Biochemist: Which surface of this bacterial DUF2922 domain-containing protein does the antibody Fv cover?

Structural biologist: One face of a helix, with neighbouring strand and loop residues, mixing hydrophobic side chains with a few charges. All the structures and outcomes here are computed, not measured.

Biochemist: The target is MEKTLELIFTKSDGAKKTLSIADPREGLTLADAKTAADKIIAANVLTSGGLELTEFTEARIKTVTIDVLA

The starting Fv is VH: QVQLVQSGAEVKKPGSSVKVSCKASGGNFRSSVLSWVRQAPGQGLEWMGGIILSVGTINYAQKFQGRVTITADESTSTAYMELSSLRSEDTAVYYCARDDPDIGPTALAVWGKGTTVTVSS VL: QSVLTQPPSVSAAPGQKVTISCSGSSSIIERRKVSWYQQLPGTAPKLLIYDNNKRPSGIPDRFSGSKSGTSATLGITGLQTGDEADYYCGTNDLSGNELAVFGGGTKLTVL

Predicted starting complex, target first:
Amino acid sequence: MEKTLELIFTKSDGAKKTLSIADPREGLTLADAKTAADKIIAANVLTSGGLELTEFTEARIKTVTIDVLA
Amino acid sequence: QVQLVQSGAEVKKPGSSVKVSCKASGGNFRSSVLSWVRQAPGQGLEWMGGIILSVGTINYAQKFQGRVTITADESTSTAYMELSSLRSEDTAVYYCARDDPDIGPTALAVWGKGTTVTVSS
Amino acid sequence: QSVLTQPPSVSAAPGQKVTISCSGSSSIIERRKVSWYQQLPGTAPKLLIYDNNKRPSGIPDRFSGSKSGTSATLGITGLQTGDEADYYCGTNDLSGNELAVFGGGTKLTVL
């Protein structure tokens, strides 16, 4: 079973950006994800001509299970 | 006041692995951004990877992708960096460093004293 | 090869002023906040400047930072022999699109 945390942001042009974190911490909460997202936005500072992350919109866990047929 | 205490020096043979620990005291470990940075003798600082302790590993430097694993244990406030398939070129001082809430996540405000890893046959 | 370019060395006499440059692309310097680190011989790096021009508590005001376009500058006035160290610029981006990076370092010699 593989789990990925997906943090979804809005960019300055209105498009979406997904940041994927492999093997996220077990038991992480929405508050944990929000705290992380806020730090990511703060580290991604304003530019004069580039795209930046402006808003955190969603956190989700994507689970992939592979059942090997015997 | 936040302090980072790293594990002791290691001497390793080529082809083996090393796991360095970094224990935080004080501060908010759960939400911190922690990086691993190495410095080979006479060389500059080289970022290896980083983790947000509450969610997981954010990124690895491309150079180390596939050989480095960064983990953390919240119950002991300890981060780990494991580097596999060691070569003589991996001889370096390995630092952990983290952000500070008052300064923010764009700088590494707190540094451990470093762990010397020597790889020799 | 570092994407942040610093001169390999600079030197000046005690009491003088020196500047250390750090240049890079728009995506690495202009759009990011620059930090500076001092590494005294045999010690871990220490944060000197963050957010381009801010000093952490305990850093004297003779250390200054600035940024213009794709170039950042560390300024040191009133040089002391104890300032002899390696100095690194750096940026840190947690978005996953760009690596955290350091410049190659500048050795300051106080003659």

I use H: and L: for the heavy and light chains, numbered sequentially along each, and no prefix for the target. In the first round, what does H:S32→F/H:P105→Q/H:T106→R do to binding strength?

Structural biologist: Predicted strength drops sharply, and no reliable pose emerges. In the starting design, H:S32 in CDR-H1 grazes K39, while CDR-H3 rests H:P105 on K39 and H:T106 on A43. Three larger side chains may crowd the helix, but their effects cannot be separated.

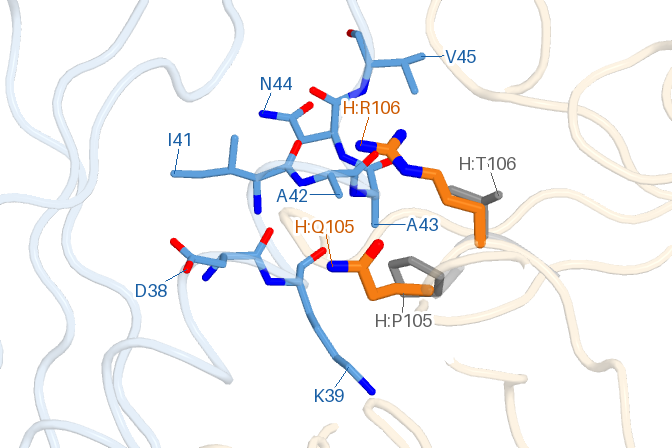
H:P105→Q/H:T106→R overlaid on the earlier pose near K39, A42 and A43, with old side chains gray, new ones orange and target residues blue. Dashes in these pictures mark polar contacts in a single prediction; the text follows the consensus of the predictions, so the two can differ.

Biochemist: How does affinity change with H:S54→D/H:V55→D/H:P105→W?

Structural biologist: Predicted affinity falls steeply, with no dependable placement. In CDR-H2, H:S54 lay against D32, and H:V55 against L5, I21, D32 and A36. Carboxylates plausibly suit neither an acidic neighbour nor a hydrophobic patch, though the tryptophan may also contribute.

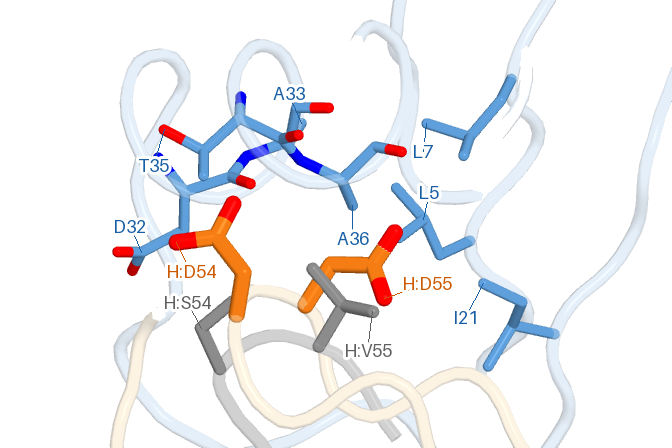
H:S54→D/H:V55→D overlaid on the earlier pose near L5, I21, D32 and A36.

Biochemist: What is the binding consequence of H:V55→Y alone?

Structural biologist: Greatly reduced binding is predicted, and the pose becomes uncertain. Valine fits between strand and helix while its backbone hydrogen-bonds to R25. Tyrosine is probably too large for that space.

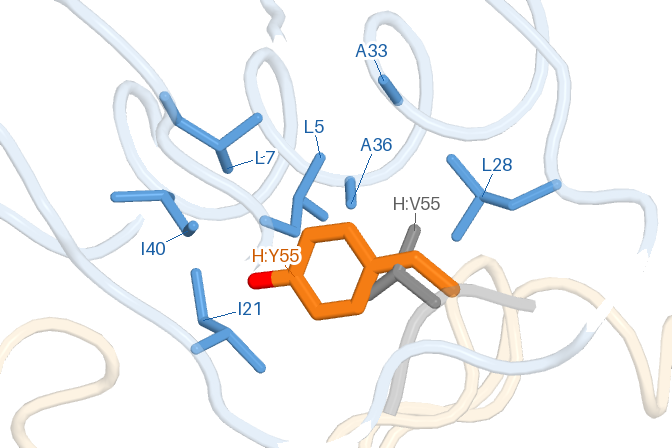
H:V55→Y near L5, I21, L28 and A36.

Biochemist: Does H:P105→A/L:L94→F/L:N97→D tighten or loosen the complex?

Structural biologist: It loosens the modelled complex. Alanine only brushes K39, where proline packed. In CDR-L3, phenylalanine keeps leucine's contact with A43 but loses I40, and position L:97 makes no lasting contact either way. H:V55 picks up L28, but thinner packing on the helix may outweigh that.

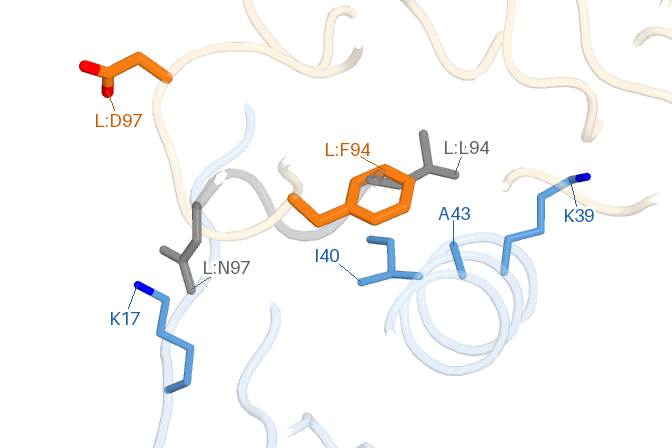
L:L94→F/L:N97→D with K39, I40 and A43.

Biochemist: What is the impact of H:V55→E on binding strength?

Structural biologist: Computed strength decreases greatly, leaving no trustworthy pose. Glutamate would put a charge where valine met L5, I21 and A36, close to the acidic D32, which is probably costly.

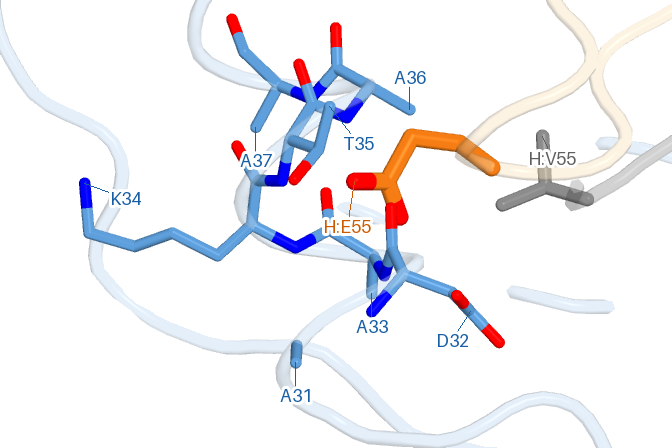
H:V55→E overlaid on the earlier pose near D32, A33 and A36.

Biochemist: What happens to affinity with H:P101→D?

Structural biologist: Predicted affinity rises, and this becomes the current lead. The CDR-H3 proline had no regular contact; aspartate just reaches K39, which already pairs with H:D99. Extra negative charge near that lysine may help. Elsewhere, H:S54 gains T35 and a hydrogen bond to the D32 backbone, and H:V55 trades D32 for L28.

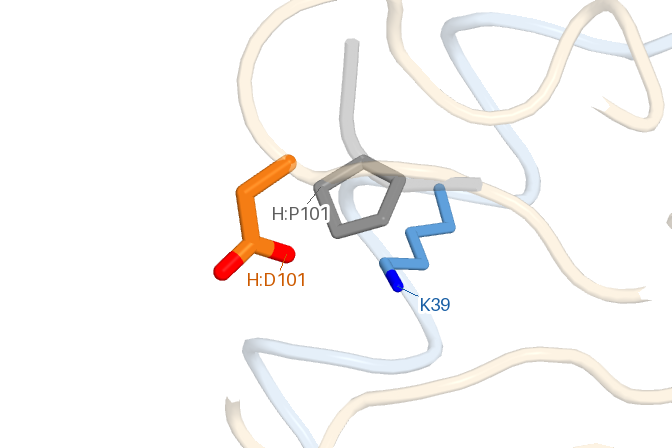
H:P101→D with K39.

Biochemist: What does L:L94→P mean for binding?

Structural biologist: Reduced binding is predicted. In the current lead, leucine packs against K39, I40 and A43 and forms a backbone hydrogen bond with A43. Proline, shorter and lacking an amide hydrogen, only skims those residues and loses the bond.

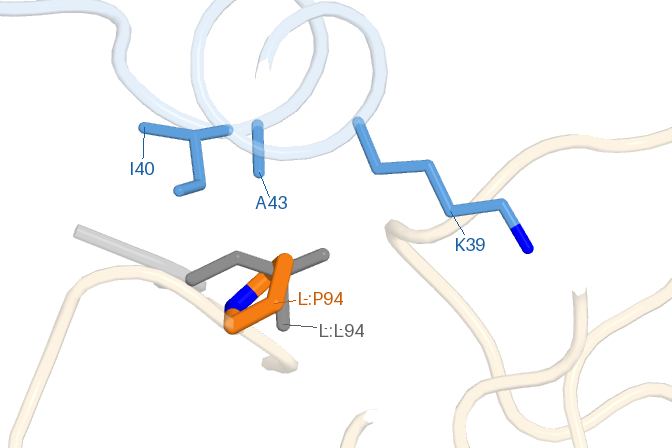
L:L94→P with K39, I40 and A43.

Biochemist: Is the complex tighter or looser with H:G56→S/H:D99→E/L:D93→R?

Structural biologist: Much looser in the model, with no convincing pose. H:G56 lay just within reach of R25, H:D99 formed a salt bridge with K39, and L:D93 touched V45. Lost glycine flexibility, a longer acid or the charge reversal could each be responsible.

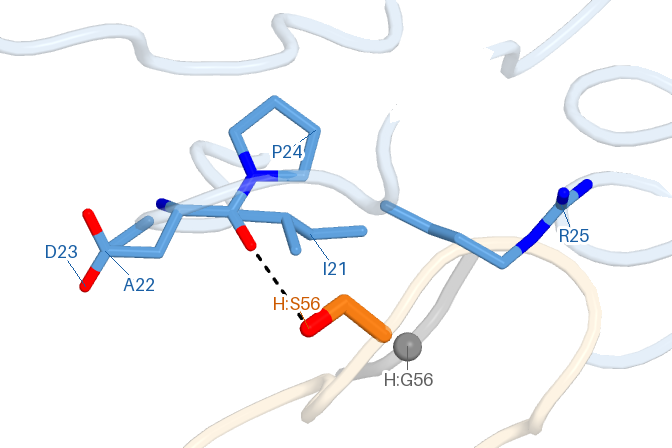
H:G56→S near I21, P24 and R25.

Biochemist: How does H:S54→D/H:G56→A/L:D93→T affect binding strength?

Structural biologist: Predicted strength decreases sharply, and the Fv has no reliable placement. H:S54 hydrogen-bonded to R25 and the backbone of D32 and A36, so aspartate there may be repelled by D32. The mutations beside R25 and V45 prevent us from blaming it alone.

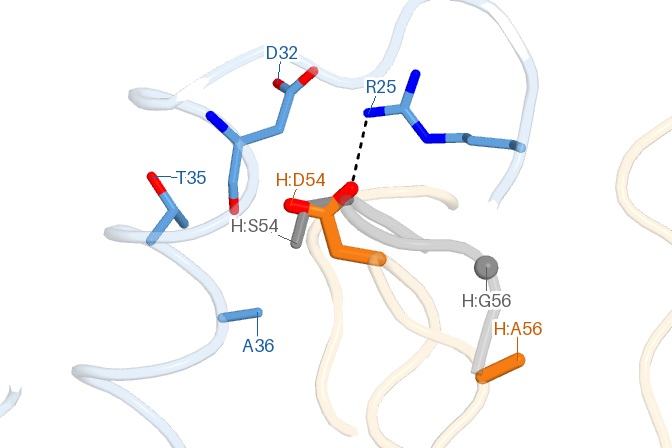
H:S54→D/H:G56→A near R25, D32, T35 and A36.

Biochemist: Which way does affinity move with H:T57→F/L:L94→P/L:S95→I?

Structural biologist: Predicted affinity rises, so all three enter the current lead. Phenylalanine keeps threonine's contact with I21, offering it more hydrophobic surface. L:P94 lets go of the target, but L:I95 packs on I40, which serine only grazed. H:I52 also packs on I40, while H:V55 loses its backbone bond to R25. Since the proline was unfavourable alone, its companions probably compensate.

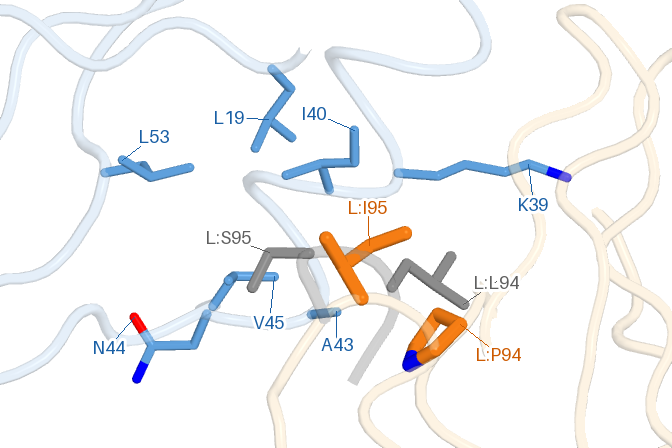
L:L94→P/L:S95→I near L19, I40, A43 and V45.

Biochemist: What follows for binding from H:I52→F?

Structural biologist: Enhanced binding is predicted, and the mutation is kept. Isoleucine in this CDR-H2 position touched A36 and I40; the ring spans K39, I40 and V45. H:F57 also gains I40 and L46, suggesting that the two rings cover this hydrophobic patch more fully.

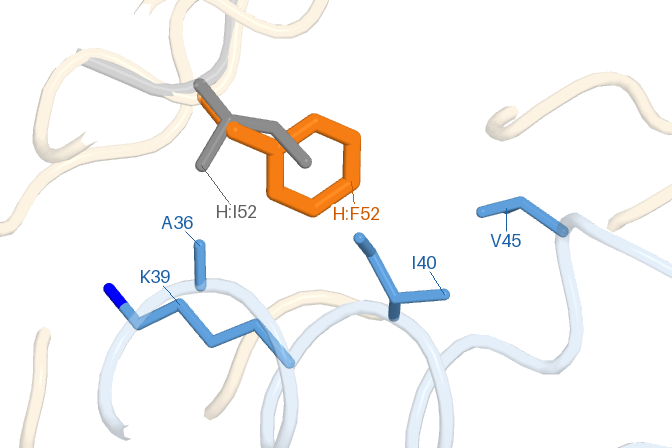
H:I52→F with A36, K39, I40 and V45.

Biochemist: Does H:I58→T tighten or loosen the complex?

Structural biologist: Neither; the modelled complex is about as tight, and the current lead stays. Neither side chain at this CDR-H2 position keeps a target contact. A backbone hydrogen bond appears between L:P94 and T47, without evident benefit.

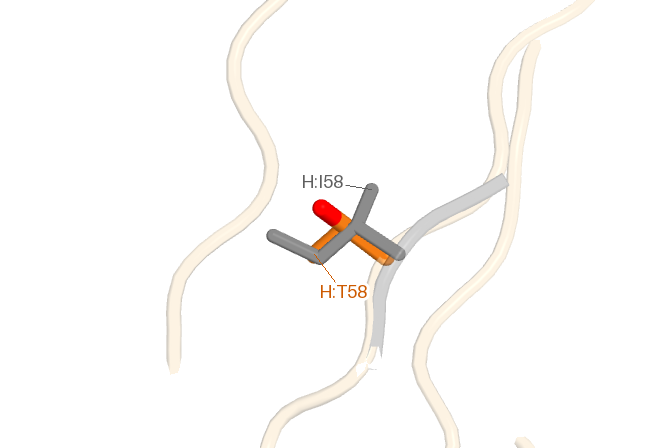
H:I58→T, with no target residue close enough to draw.

Biochemist: What do H:S31→E/H:F52→Y/L:R32→S do to binding strength?

Structural biologist: Predicted strength increases, making this the current lead. H:E31 keeps the backbone hydrogen bond to K39 and adds packing on T35. Tyrosine holds K39 and I40 but loses V45. In CDR-L1, serine gives up arginine's N44 contact and E52 salt bridge. Meanwhile L:N92 gains A43, and L:P94 gains N44 and a backbone bond to T47. This round cannot credit any single mutation.

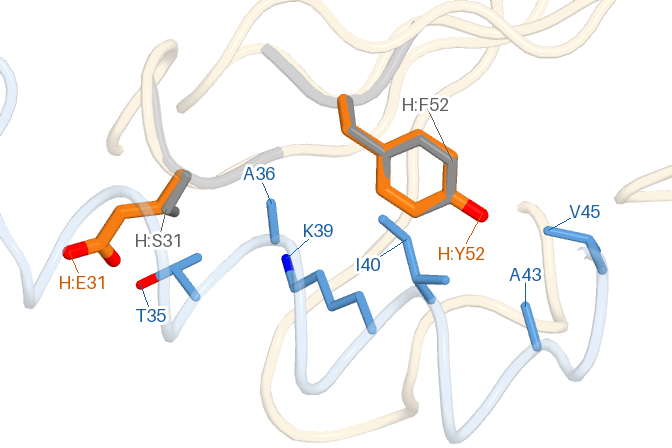
H:S31→E/H:F52→Y with T35, K39, I40 and V45.

Biochemist: How does affinity respond to H:Y52→V/H:P105→S/L:L99→I?

Structural biologist: Predicted affinity falls. Valine reaches only A36, where the ring covered K39 and I40, and serine loses proline's packing on K39 and A42. L:I99 still meets V45, but H:T106 loses A43 and L:N97 its packing on T47. Reduced coverage of the helix is a likely cause.

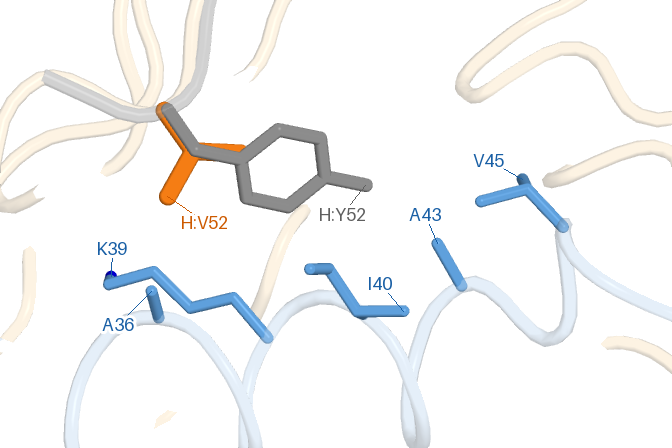
H:Y52→V with A36, K39 and I40.

Biochemist: And the binding consequence of H:N59→W?

Structural biologist: Greatly reduced binding is predicted. Asparagine in CDR-H2 merely brushed V45. Tryptophan packs on L46, and H:P105 gains A43, but the H:R30 salt bridge with D32 disappears, as does packing by H:E31 on T35 and L:N92 on A43. The bulky ring may shift the whole Fv.

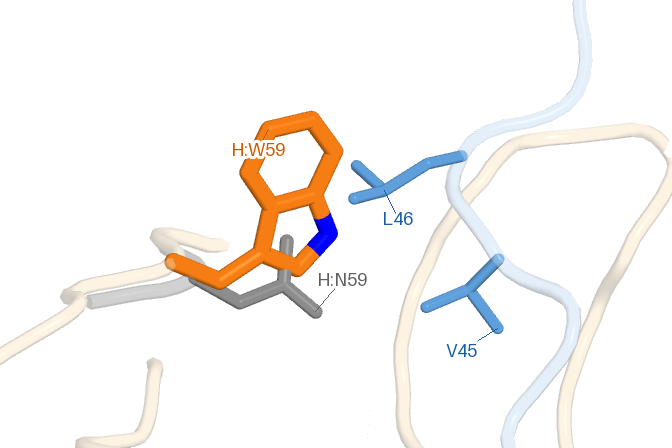
H:N59→W with V45 and L46.

Biochemist: Does H:Y52→W/L:N92→D/L:N97→S make the complex tighter or looser?

Structural biologist: Far looser in the model, with no credible pose. L:N92 hydrogen-bonded to the A43 backbone, which aspartate's side chain cannot donate to. L:N97 lay along V45, L46 and T47, hydrogen-bonding to T47, and serine may be too short. Tryptophan might also overfill the space by K39 and I40.

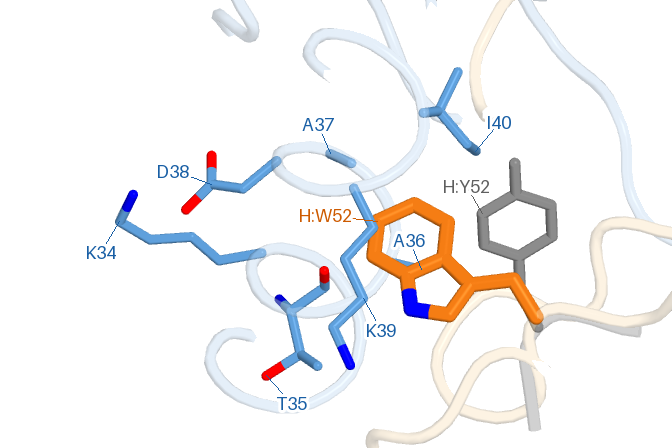
H:Y52→W overlaid on the earlier pose near A36, K39 and I40.

Biochemist: What is the impact of H:Y52→F on binding strength?

Structural biologist: Predicted strength is essentially unaffected, so tyrosine stays. Both rings pack on K39 and I40, and the hydroxyl seems dispensable. That suggests the earlier gain alongside tyrosine came from H:S31→E, L:R32→S or both.

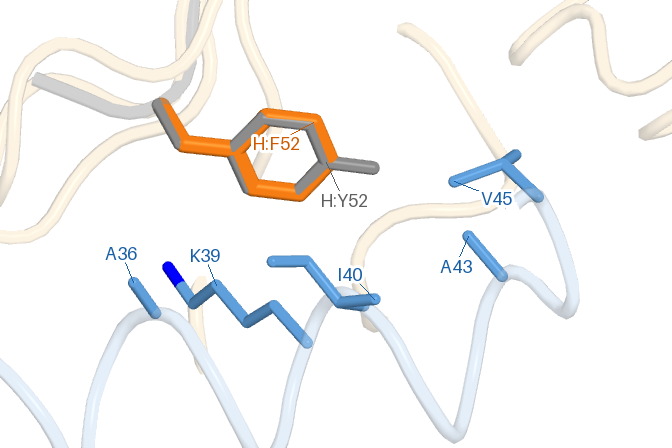
H:Y52→F with K39, I40 and V45.

Biochemist: How does affinity change with H:V55→D?

Structural biologist: Predicted affinity falls steeply, and no pose is dependable. Valine sits among L5, I21, L28 and A36. As with glutamate, burying a carboxylate there is the likely problem.

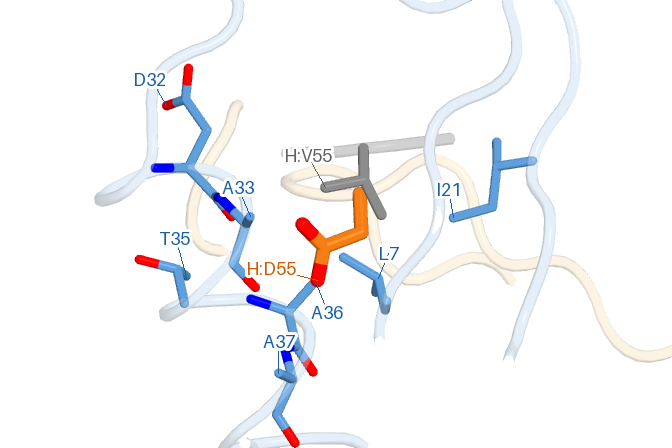
H:V55→D overlaid on the earlier pose near I21, D32 and A36.

Biochemist: Which design comes out best overall?

Structural biologist: The one carrying H:S31→E/H:I52→Y/H:T57→F/H:P101→D/L:R32→S/L:L94→P/L:S95→I. It is predicted to bind far better than the start, with a confidently modelled interface.

Its sequence is VH: QVQLVQSGAEVKKPGSSVKVSCKASGGNFRESVLSWVRQAPGQGLEWMGGIYLSVGFINYAQKFQGRVTITADESTSTAYMELSSLRSEDTAVYYCARDDDDIGPTALAVWGKGTTVTVSS VL: QSVLTQPPSVSAAPGQKVTISCSGSSSIIERSKVSWYQQLPGTAPKLLIYDNNKRPSGIPDRFSGSKSGTSATLGITGLQTGDEADYYCGTNDPIGNELAVFGGGTKLTVL

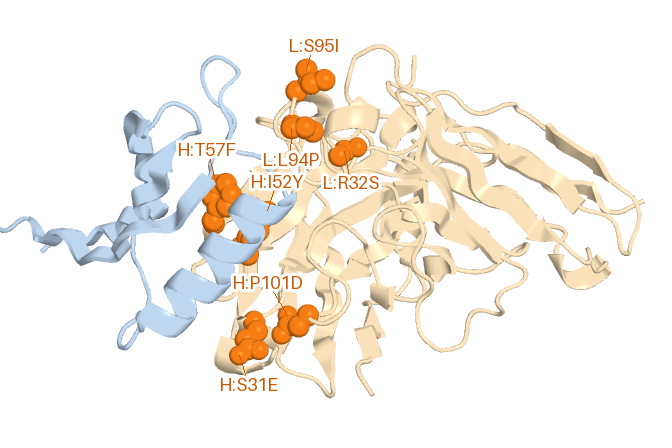
The whole final complex, with the target pale blue, the binder pale orange and side chains that differ from the start as orange spheres.

Biochemist: So what does this target want from a binder?

Structural biologist: The predictions favor a compact hydrophobic side chain at H:55, against L5, I21, L28 and A36, and a phenylalanine or tyrosine ring at H:52, over K39 and I40. H:F57 extends that cover across L19, I21 and I40, though it was never tried alone.

Around this core, the best model has acids at H:99 and H:101 pairing with K39, and salt bridges from H:R30 to D32, framework H:E74 to R25, and L:R31 to E52. Small H:S54 hydrogen-bonds to the helix backbone, H:P105 and H:T106 pack on the helix, and the asparagines L:N92 and L:N97 hydrogen-bond to A43 and T47.

The clearest things to avoid are an acid or a bulky tyrosine at H:55, and tryptophan at H:59. Aspartate at H:54 and replacements of H:G56, L:D93 or H:P105 also fare poorly in the predictions, but only in combinations, so those warnings are less certain.